# Tuning a minibinder for archaeal S-adenosylmethionine decarboxylase

The starting design is a 67-residue minibinder that sets a strand and two helices against an archaeal S-adenosylmethionine decarboxylase proenzyme.

Target: MMVPRGHHIIGEVFADPEVLDDLEFIREVLLEATGIAGLNVLDVKFHKFEPVGVSGIILISESHVAIHTWPEDGYAAIDIFTCGDVEKCWEAYRHIISRMNVKHHIEMEIKRGLIEDEK

Starting design: GTISIRFTIDEPKSEEEFLEKREEMYEYALRQLRAEGDPDNDRVIAQIEDLLAFNRRELAEARRRAS

Computed backbone of the complex, before any changes:
């Protein structure tokens, strides 16, 4: 039986431009999400672009949570990779969706590094 | 209304396979939104149509490189 070494969540989200251009709010929400999901944060980097847009990454033990926004389009890309418990990543993702008042979202979960189950 | 769509796939073997799966996802999302018939979805439909169009161009390029 094949099992994955990791999971990659690639999300396409649609939200209000004001929310997507607010670096302090986005940083707050992503950090909240990692805390609620019990993810072990190692490093954090966020950047505000001119004239608009936010990019950020939270490095987690064998994982990451990343975002990039295009407020001019009301659109953001969210990226979560984990070698650990994917349900924690989905918990974090759902919190982000809720706090940012996302109207529509579509996402792919990609099962990475399939290997034979030795247990 | 609001759509929430999740596709779960195994790791694609190529850029072409990835783009084919993502095309399928966008097409599914559009079918769901259009079936609702909600005019409040017109903007997100247009945005996903743009994403799909870009995906199709990238897929055509990937196929040309493979030939």
């Amino acid at each position: 039986m094949m099992v994955p070494r990791g999971h990659h969540i690639i999300g396409e989200v649609f939200a209000d431009p004001e929310v997507l251009d607010d670096l302090e709010f986005i940083r707050e929400v992503l950090l909240e999400a990692t805390g609620i999901a019990g993810l072990n944060v190692l490093d954090v980097k966020f950047h505000k672009f001119e004239p608009v847009g936010v990019s950020g990454i939270i490095l987690i033990s064998e994982s990451h949570v990343a975002i990039h926004t295009w407020p001019e389009d009301g659109y953001a890309a969210i990226d979560i990779f984990t070698c650990g418990d994917v349900e924690k990543c989905w918990e974090a993702y759902r919190h982000i969706i809720s706090r940012m008042n996302v109207k529509h979202h579509i996402e792919m979960e990609i099962k990475r590094g399939l290997i034979e189950d030795e247990k | 209304g609001t759509i929430s769509i999740r596709f779960t796939i195994d790791e694609p073997k190529s850029e072409e396979e990835f783009l084919e799966k993502r095309e399928e996802m966008y097409e599914y999302a559009l079918r769901q939104l259009r079936a609702e018939g909600d005019p409040d979805n017109d903007r997100v439909i247009a945005q996903i149509e743009d994403l799909l169009a870009f995906n199709r161009r990238e897929l055509a390029e990937a196929r040309r490189r493979a030939s």

The binder's strand pairs, backbone to backbone, with the target's strand from His105 to Lys111. Its first helix covers target Ile106 and Met108, while its second rests against target Phe14.

Nothing here is measured in a lab: the structures are computed, and each outcome reflects a prediction model's view of the interface. Every variant is built on, and compared with, the best design so far.

## R6N and P12D

Q: What do R6N in the strand and P12D in the following loop do?

A: They are predicted to impair binding severely. Arg6 normally touches target Trp90 and Glu107 and forms a salt bridge with Glu109, while Pro12 grazes target Ile110. The variant cannot be placed reliably, so its contacts are unknown.

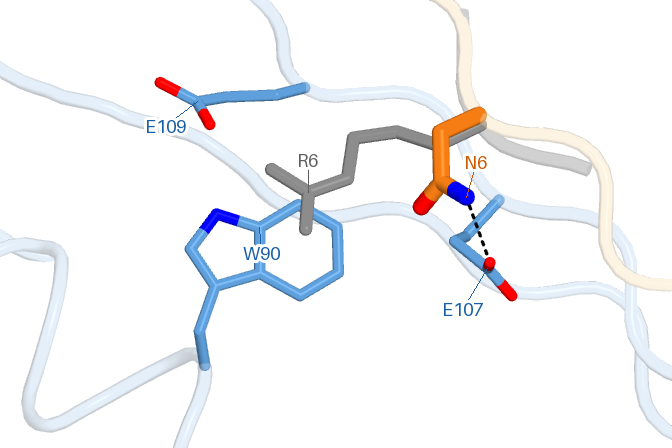
R6N beside target Trp90, Glu107 and Glu109, with the old side chain gray, the new one orange and target residues blue. In every panel, a dashed line is a polar contact in that particular model; some don't hold up in repeat predictions, and the text doesn't count them.

## T2P

Q: How does T2P, just before the strand, fare?

A: It comes out ahead in the prediction and is kept. Threonine's hydrogen bond to the target's Lys103 backbone gives way to proline packing, and binder Leu51 reaches target Tyr75. Proline's rigidity may steady the start of the strand.

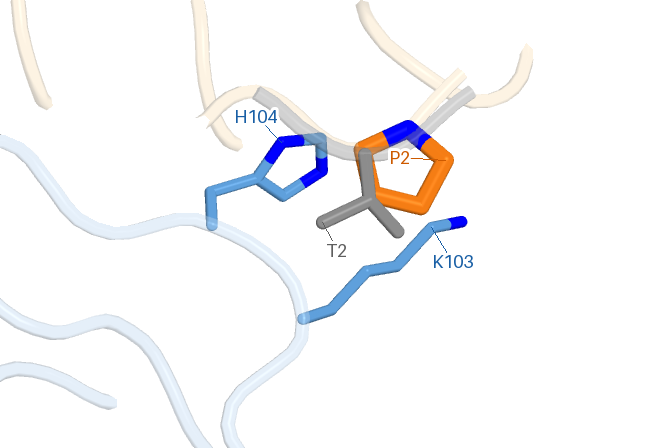
T2P with target Lys103 and His104.

## I48L and D50R

Q: What about I48L and D50R in the second helix?

A: The pair is predicted to improve binding and carries forward. Leu48 still meets target Phe14, and Arg50 forms a salt bridge with target Asp73, where aspartate had no stable partner. That charge pairing is a plausible cause, though neither swap is tested alone.

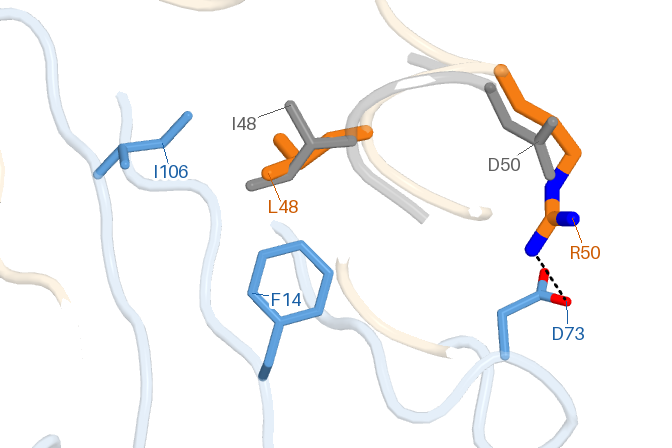
I48L and D50R with target Phe14, Asp73 and Ile106.

## Q47D

Q: What follows from Q47D in the same helix?

A: It scores far below the best design so far. Glutamine touches target Phe14, Asp73 and Tyr75, but the shorter aspartate keeps only Phe14, perhaps repelled by Asp73. Binder Tyr26 also loses its hydrogen bond to target Glu12.

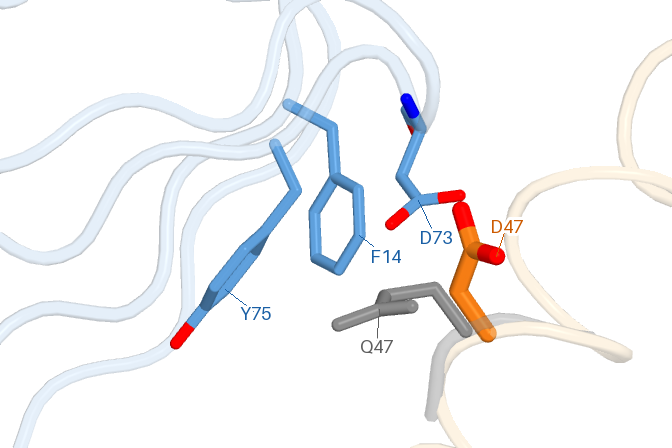
Q47D with target Phe14, Asp73 and Tyr75.

## L33N

Q: How does the first helix take L33N?

A: The variant comes out behind in the prediction. Both side chains only brush target His104, so the local contacts don't explain it. A polar residue here might disturb the binder's own packing.

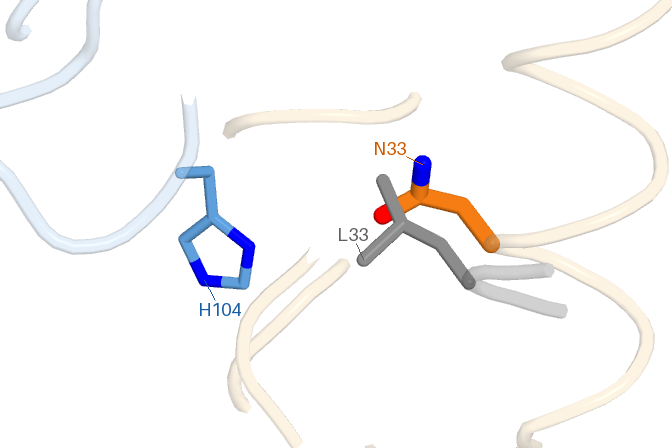
L33N with target His104.

## S4M and I9W

Q: What happens with S4M and I9W in the strand?

A: They are predicted to impair binding greatly, and no dependable bound arrangement emerges. Ser4 had hydrogen-bonded to target His105, and Ile9 lay against target Met108 and Ile110. Tryptophan may be too bulky there, but either swap could be responsible.

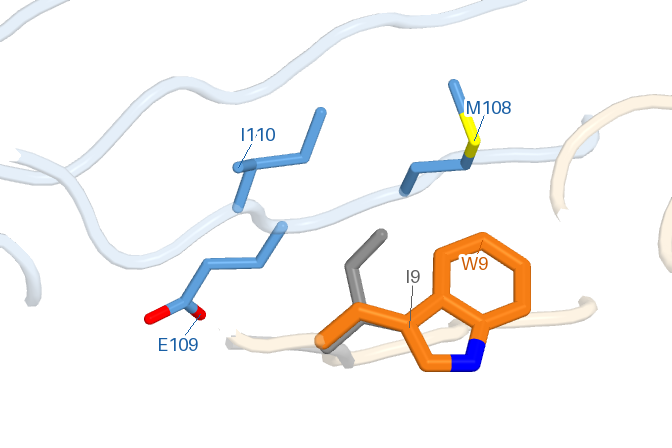
I9W with target Met108, Glu109 and Ile110.

## R22V and Y26F

Q: Where do R22V and Y26F, in the first helix, leave the design?

A: Far behind in the prediction. Valine loses most of arginine's contact with target Met108. Phenylalanine sits against target Glu12 but lacks the hydroxyl that let tyrosine hydrogen-bond to it. Both losses may matter.

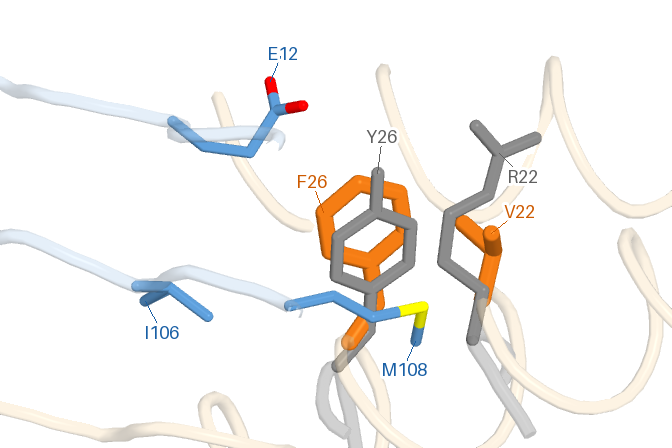
R22V and Y26F with target Glu12, Ile106 and Met108.

## E11R and P12I

Q: What do the loop swaps E11R and P12I bring?

A: The variant scores far below the best design so far. Glu11 had a salt bridge to target Arg112 and hydrogen bonds to the target backbone at Lys111 and Gly113. Arg11, possibly repelled by Arg112, touches only target Leu114. Ile12's closer contact with target Ile110 does not appear to compensate.

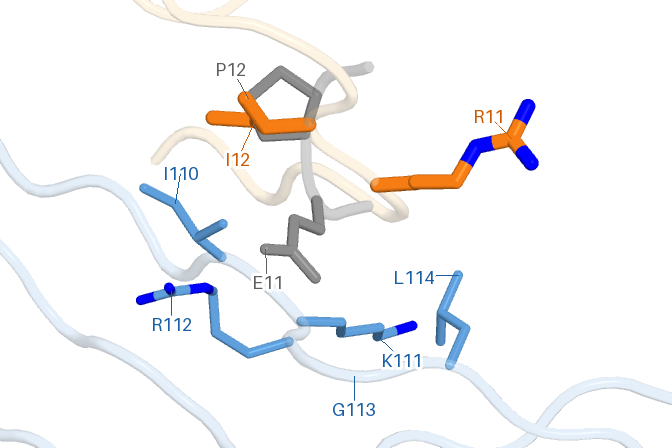
E11R and P12I with target Ile110 through Leu114.

## F7Y and F18L

Q: How do F7Y in the strand and F18L in the first helix compare?

A: They come out about level and are not kept. Tyr7 preserves the backbone bonds to target Glu107 and Glu109. The smaller Leu18 loosens contact with target Met108 and Ile110, with no evident net cost.

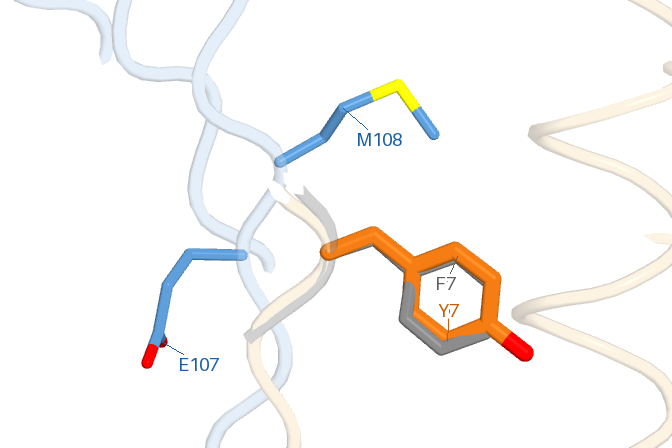
F7Y with target Glu107 and Met108.

## M25F, R43K and V44P

Q: What comes of M25F, R43K and V44P across the helices?

A: Predicted binding is about unchanged, so none carries forward. Phe25 adds target Glu107 to methionine's contacts, Lys43 gives up arginine's hydrogen bond to the target's Glu72 backbone, and Pro44 meets target Phe14 and His104 as valine did.

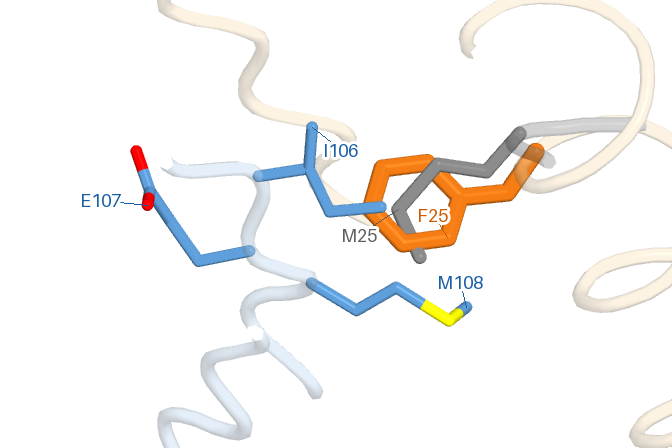
M25F with target Ile106, Glu107 and Met108.

## P2Y, I3V and R50E

Q: What if P2Y and I3V, at the strand's start, accompany R50E?

A: They come out far behind in the prediction. Tyr2 gains packing against target His104, while Val3 loses it but retains its backbone bonds. Glu50 forfeits the salt bridge to target Asp73, as expected for like charges, and Tyr26's bond to target Glu12 also goes.

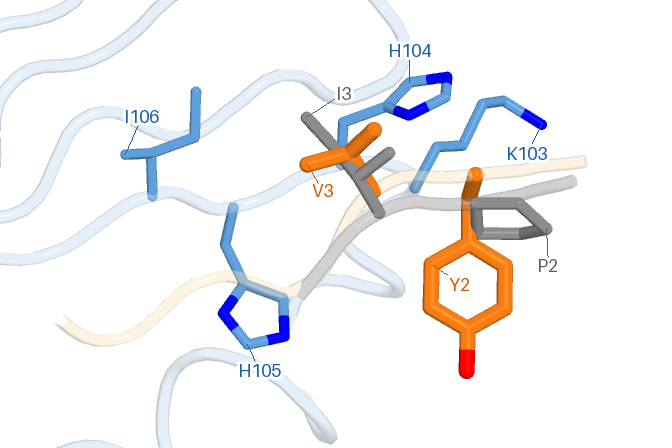
P2Y and I3V with target Lys103 through Ile106.

## R43K, V44P and Q47V

Q: How does the second helix respond to R43K, V44P and Q47V?

A: The variant scores above the best design so far and replaces it. Lys43 and Pro44 behave as before, and Val47 keeps glutamine's contacts with target Phe14, Asp73 and Tyr75. Since the first two swaps were neutral alongside M25F, a nonpolar valine beside those aromatic rings is the likeliest help, though it is never tested alone.

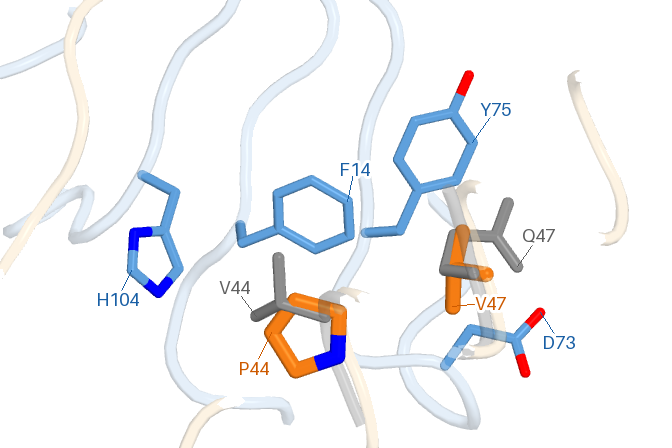
Q47V and V44P with target Phe14, Asp73, Tyr75 and His104.

## I3L, M25F and N41D

Q: What do I3L and M25F do together with N41D in the second helix?

A: They score about the same and are set aside. Leu3 matches isoleucine's contacts, and Phe25 again reaches target Glu107. Asp41 keeps asparagine's hydrogen bond to target His104 and adds a salt bridge to Lys103, which in turn loses contact with binder Pro2.

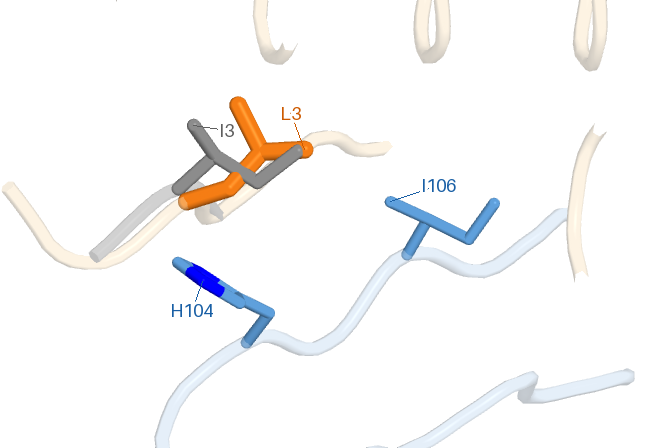
I3L with target His104 and Ile106.

## M25F

Q: What does M25F do alone?

A: It leaves predicted binding about where it was, so methionine stays. Both side chains cover target Ile106 and Met108, and the ring's extra contact with Glu107 seems to add little.

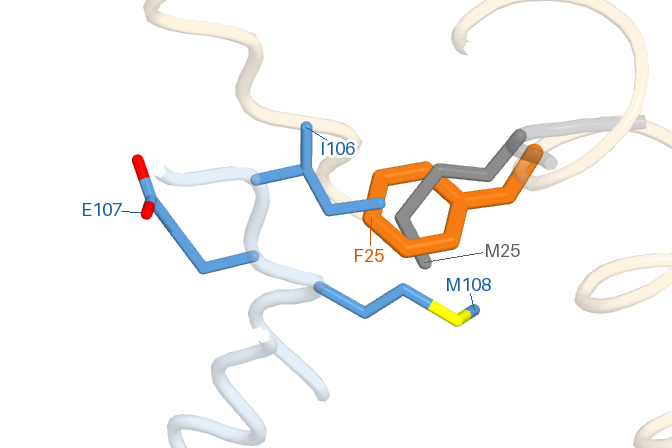
M25F beside target Ile106, Glu107 and Met108.

## I3L

Q: And I3L alone?

A: It comes out level, so isoleucine stays. Leucine keeps the backbone bonds and the packing against target His104 and Ile106, suggesting that either hydrophobic shape fits.

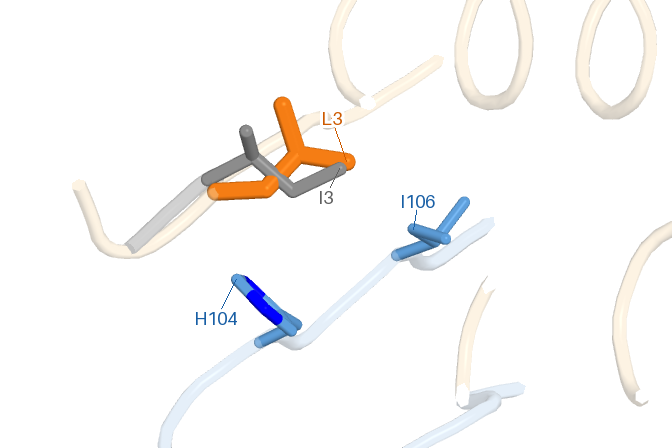
I3L beside target His104 and Ile106.

## I5E, D10E and V47W

Q: How do the strand swaps I5E and D10E fare with V47W?

A: They are predicted to impair binding sharply. Glu10 still touches target Leu114, and Trp47 keeps valine's partners. Glu5, however, loses the backbone bonds to target His105 and Glu107. A charge beside the target's hydrophobic Ile106 may unsettle the strand pairing, though tryptophan's bulk could contribute.

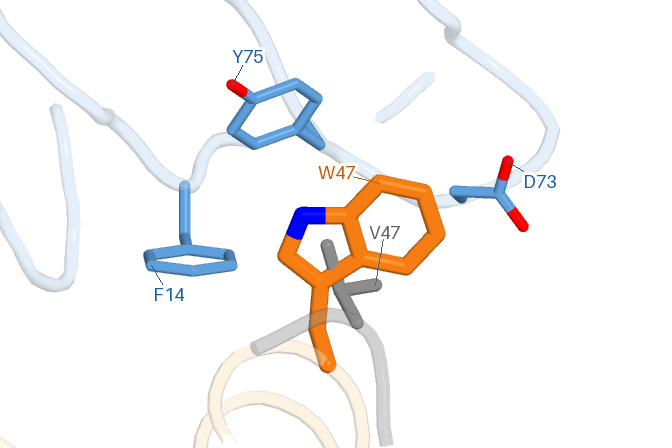
V47W with target Phe14, Asp73 and Tyr75.

## S4F, F7Y and V47S

Q: What is the effect of S4F, F7Y and V47S?

A: The variant scores below the best design so far. Phe4 cannot make serine's hydrogen bond to target His105, and Ser47 loses touch with target Asp73 and Tyr75. Tyr7 maintains its backbone pairing, making it a less likely cause.

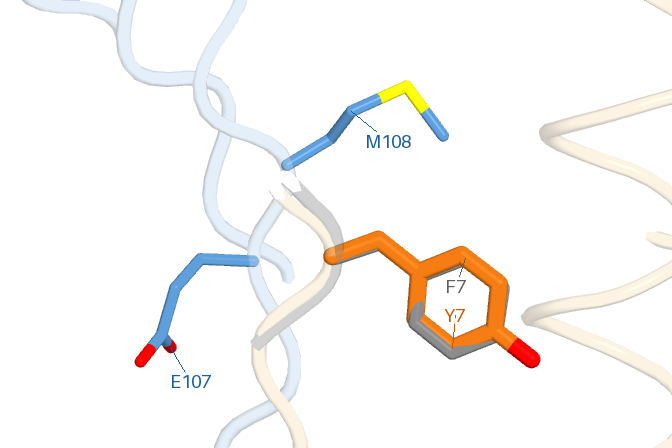
F7Y with target Glu107 and Met108.

## I5Y, F7M and P44V

Q: Where do I5Y, F7M and the reversal P44V land?

A: About even in the prediction, and they are not adopted. Tyr5 loses packing against target Ile106 and Met7 gains it against target Met108, but both hold their backbone bonds. Val44 keeps proline's partners, suggesting that proline is not essential here.

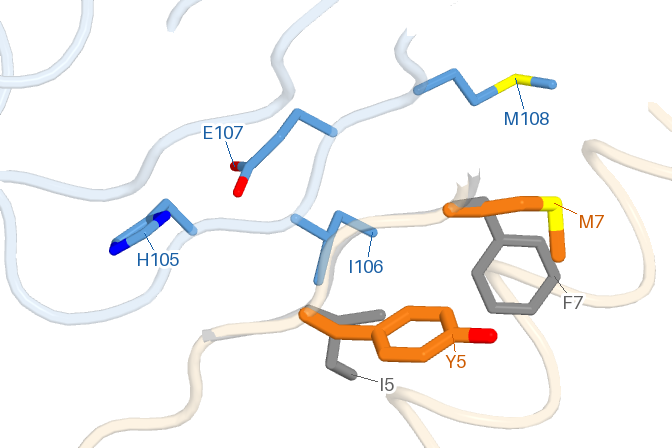
I5Y and F7M with target His105 through Met108.

## R6V, P12A and R22F

Q: What happens with R6V, P12A and R22F?

A: They come out far behind in the prediction. Val6 keeps target Trp90 but loses Glu107, and Ala12 no longer brushes target Ile110. Phe22 gains target Ile10, while binder Ser4 and Thr8 lose hydrogen bonds to the target. No single swap can be blamed.

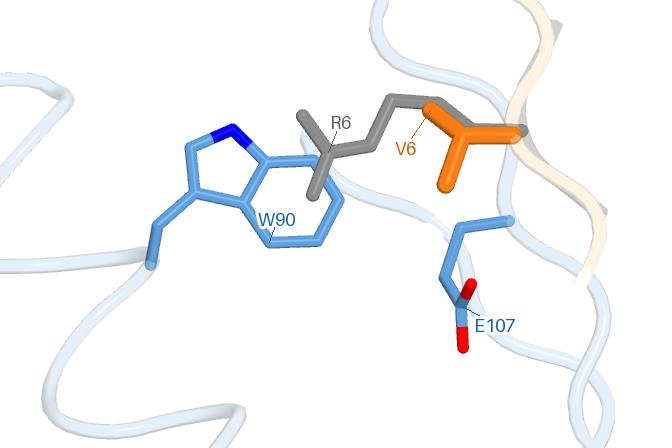
R6V with target Trp90 and Glu107.

## What this target wants

The overall best design carries T2P, R43K, V44P, Q47V, I48L and D50R. It scores far above the start, with a confidently predicted interface.

Final design: GPISIRFTIDEPKSEEEFLEKREEMYEYALRQLRAEGDPDNDKPIAVLERLLAFNRRELAEARRRAS

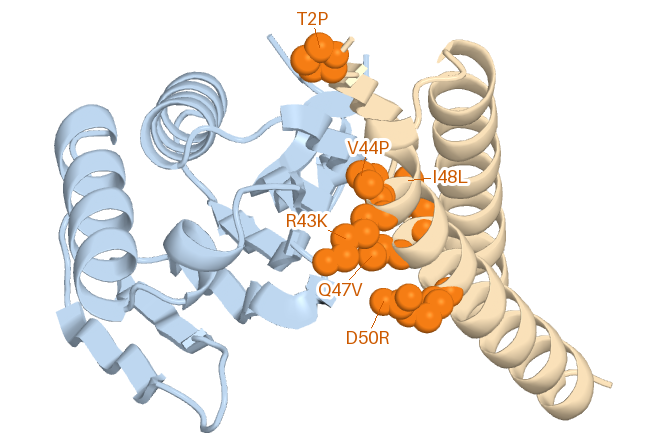
The final complex, with the target pale blue, the binder pale orange and side chains that differ from the start as orange spheres.

The predictions favor backbone pairing from binder Ile3 through Glu11 along the target's strand. Positions 3, 5 and 7 accept some other hydrophobic or aromatic side chains while that pairing holds. The favored designs have proline at 2 and retain the hydrogen-bonding Ser4, the long, basic Arg6, the aliphatic Ile9, an acidic Glu11 facing target Arg112, and Pro12, although the evidence for those retained residues comes from combined swaps.

In the helices, the predictions favor hydrophobic cover of target Ile106 and Met108 from position 25, with Arg22 retained and Tyr26 bonded to target Glu12. Every variant seen to lose that bond falls far behind. They also favor compact nonpolar residues at 44, 47 and 48 around target Phe14, and a positive charge at 50 facing target Asp73.

They disfavor aspartate at binder position 47 and asparagine at 33. Less certainly, they also argue against glutamate at 5 or 50, tryptophan at 9 and arginine at 11.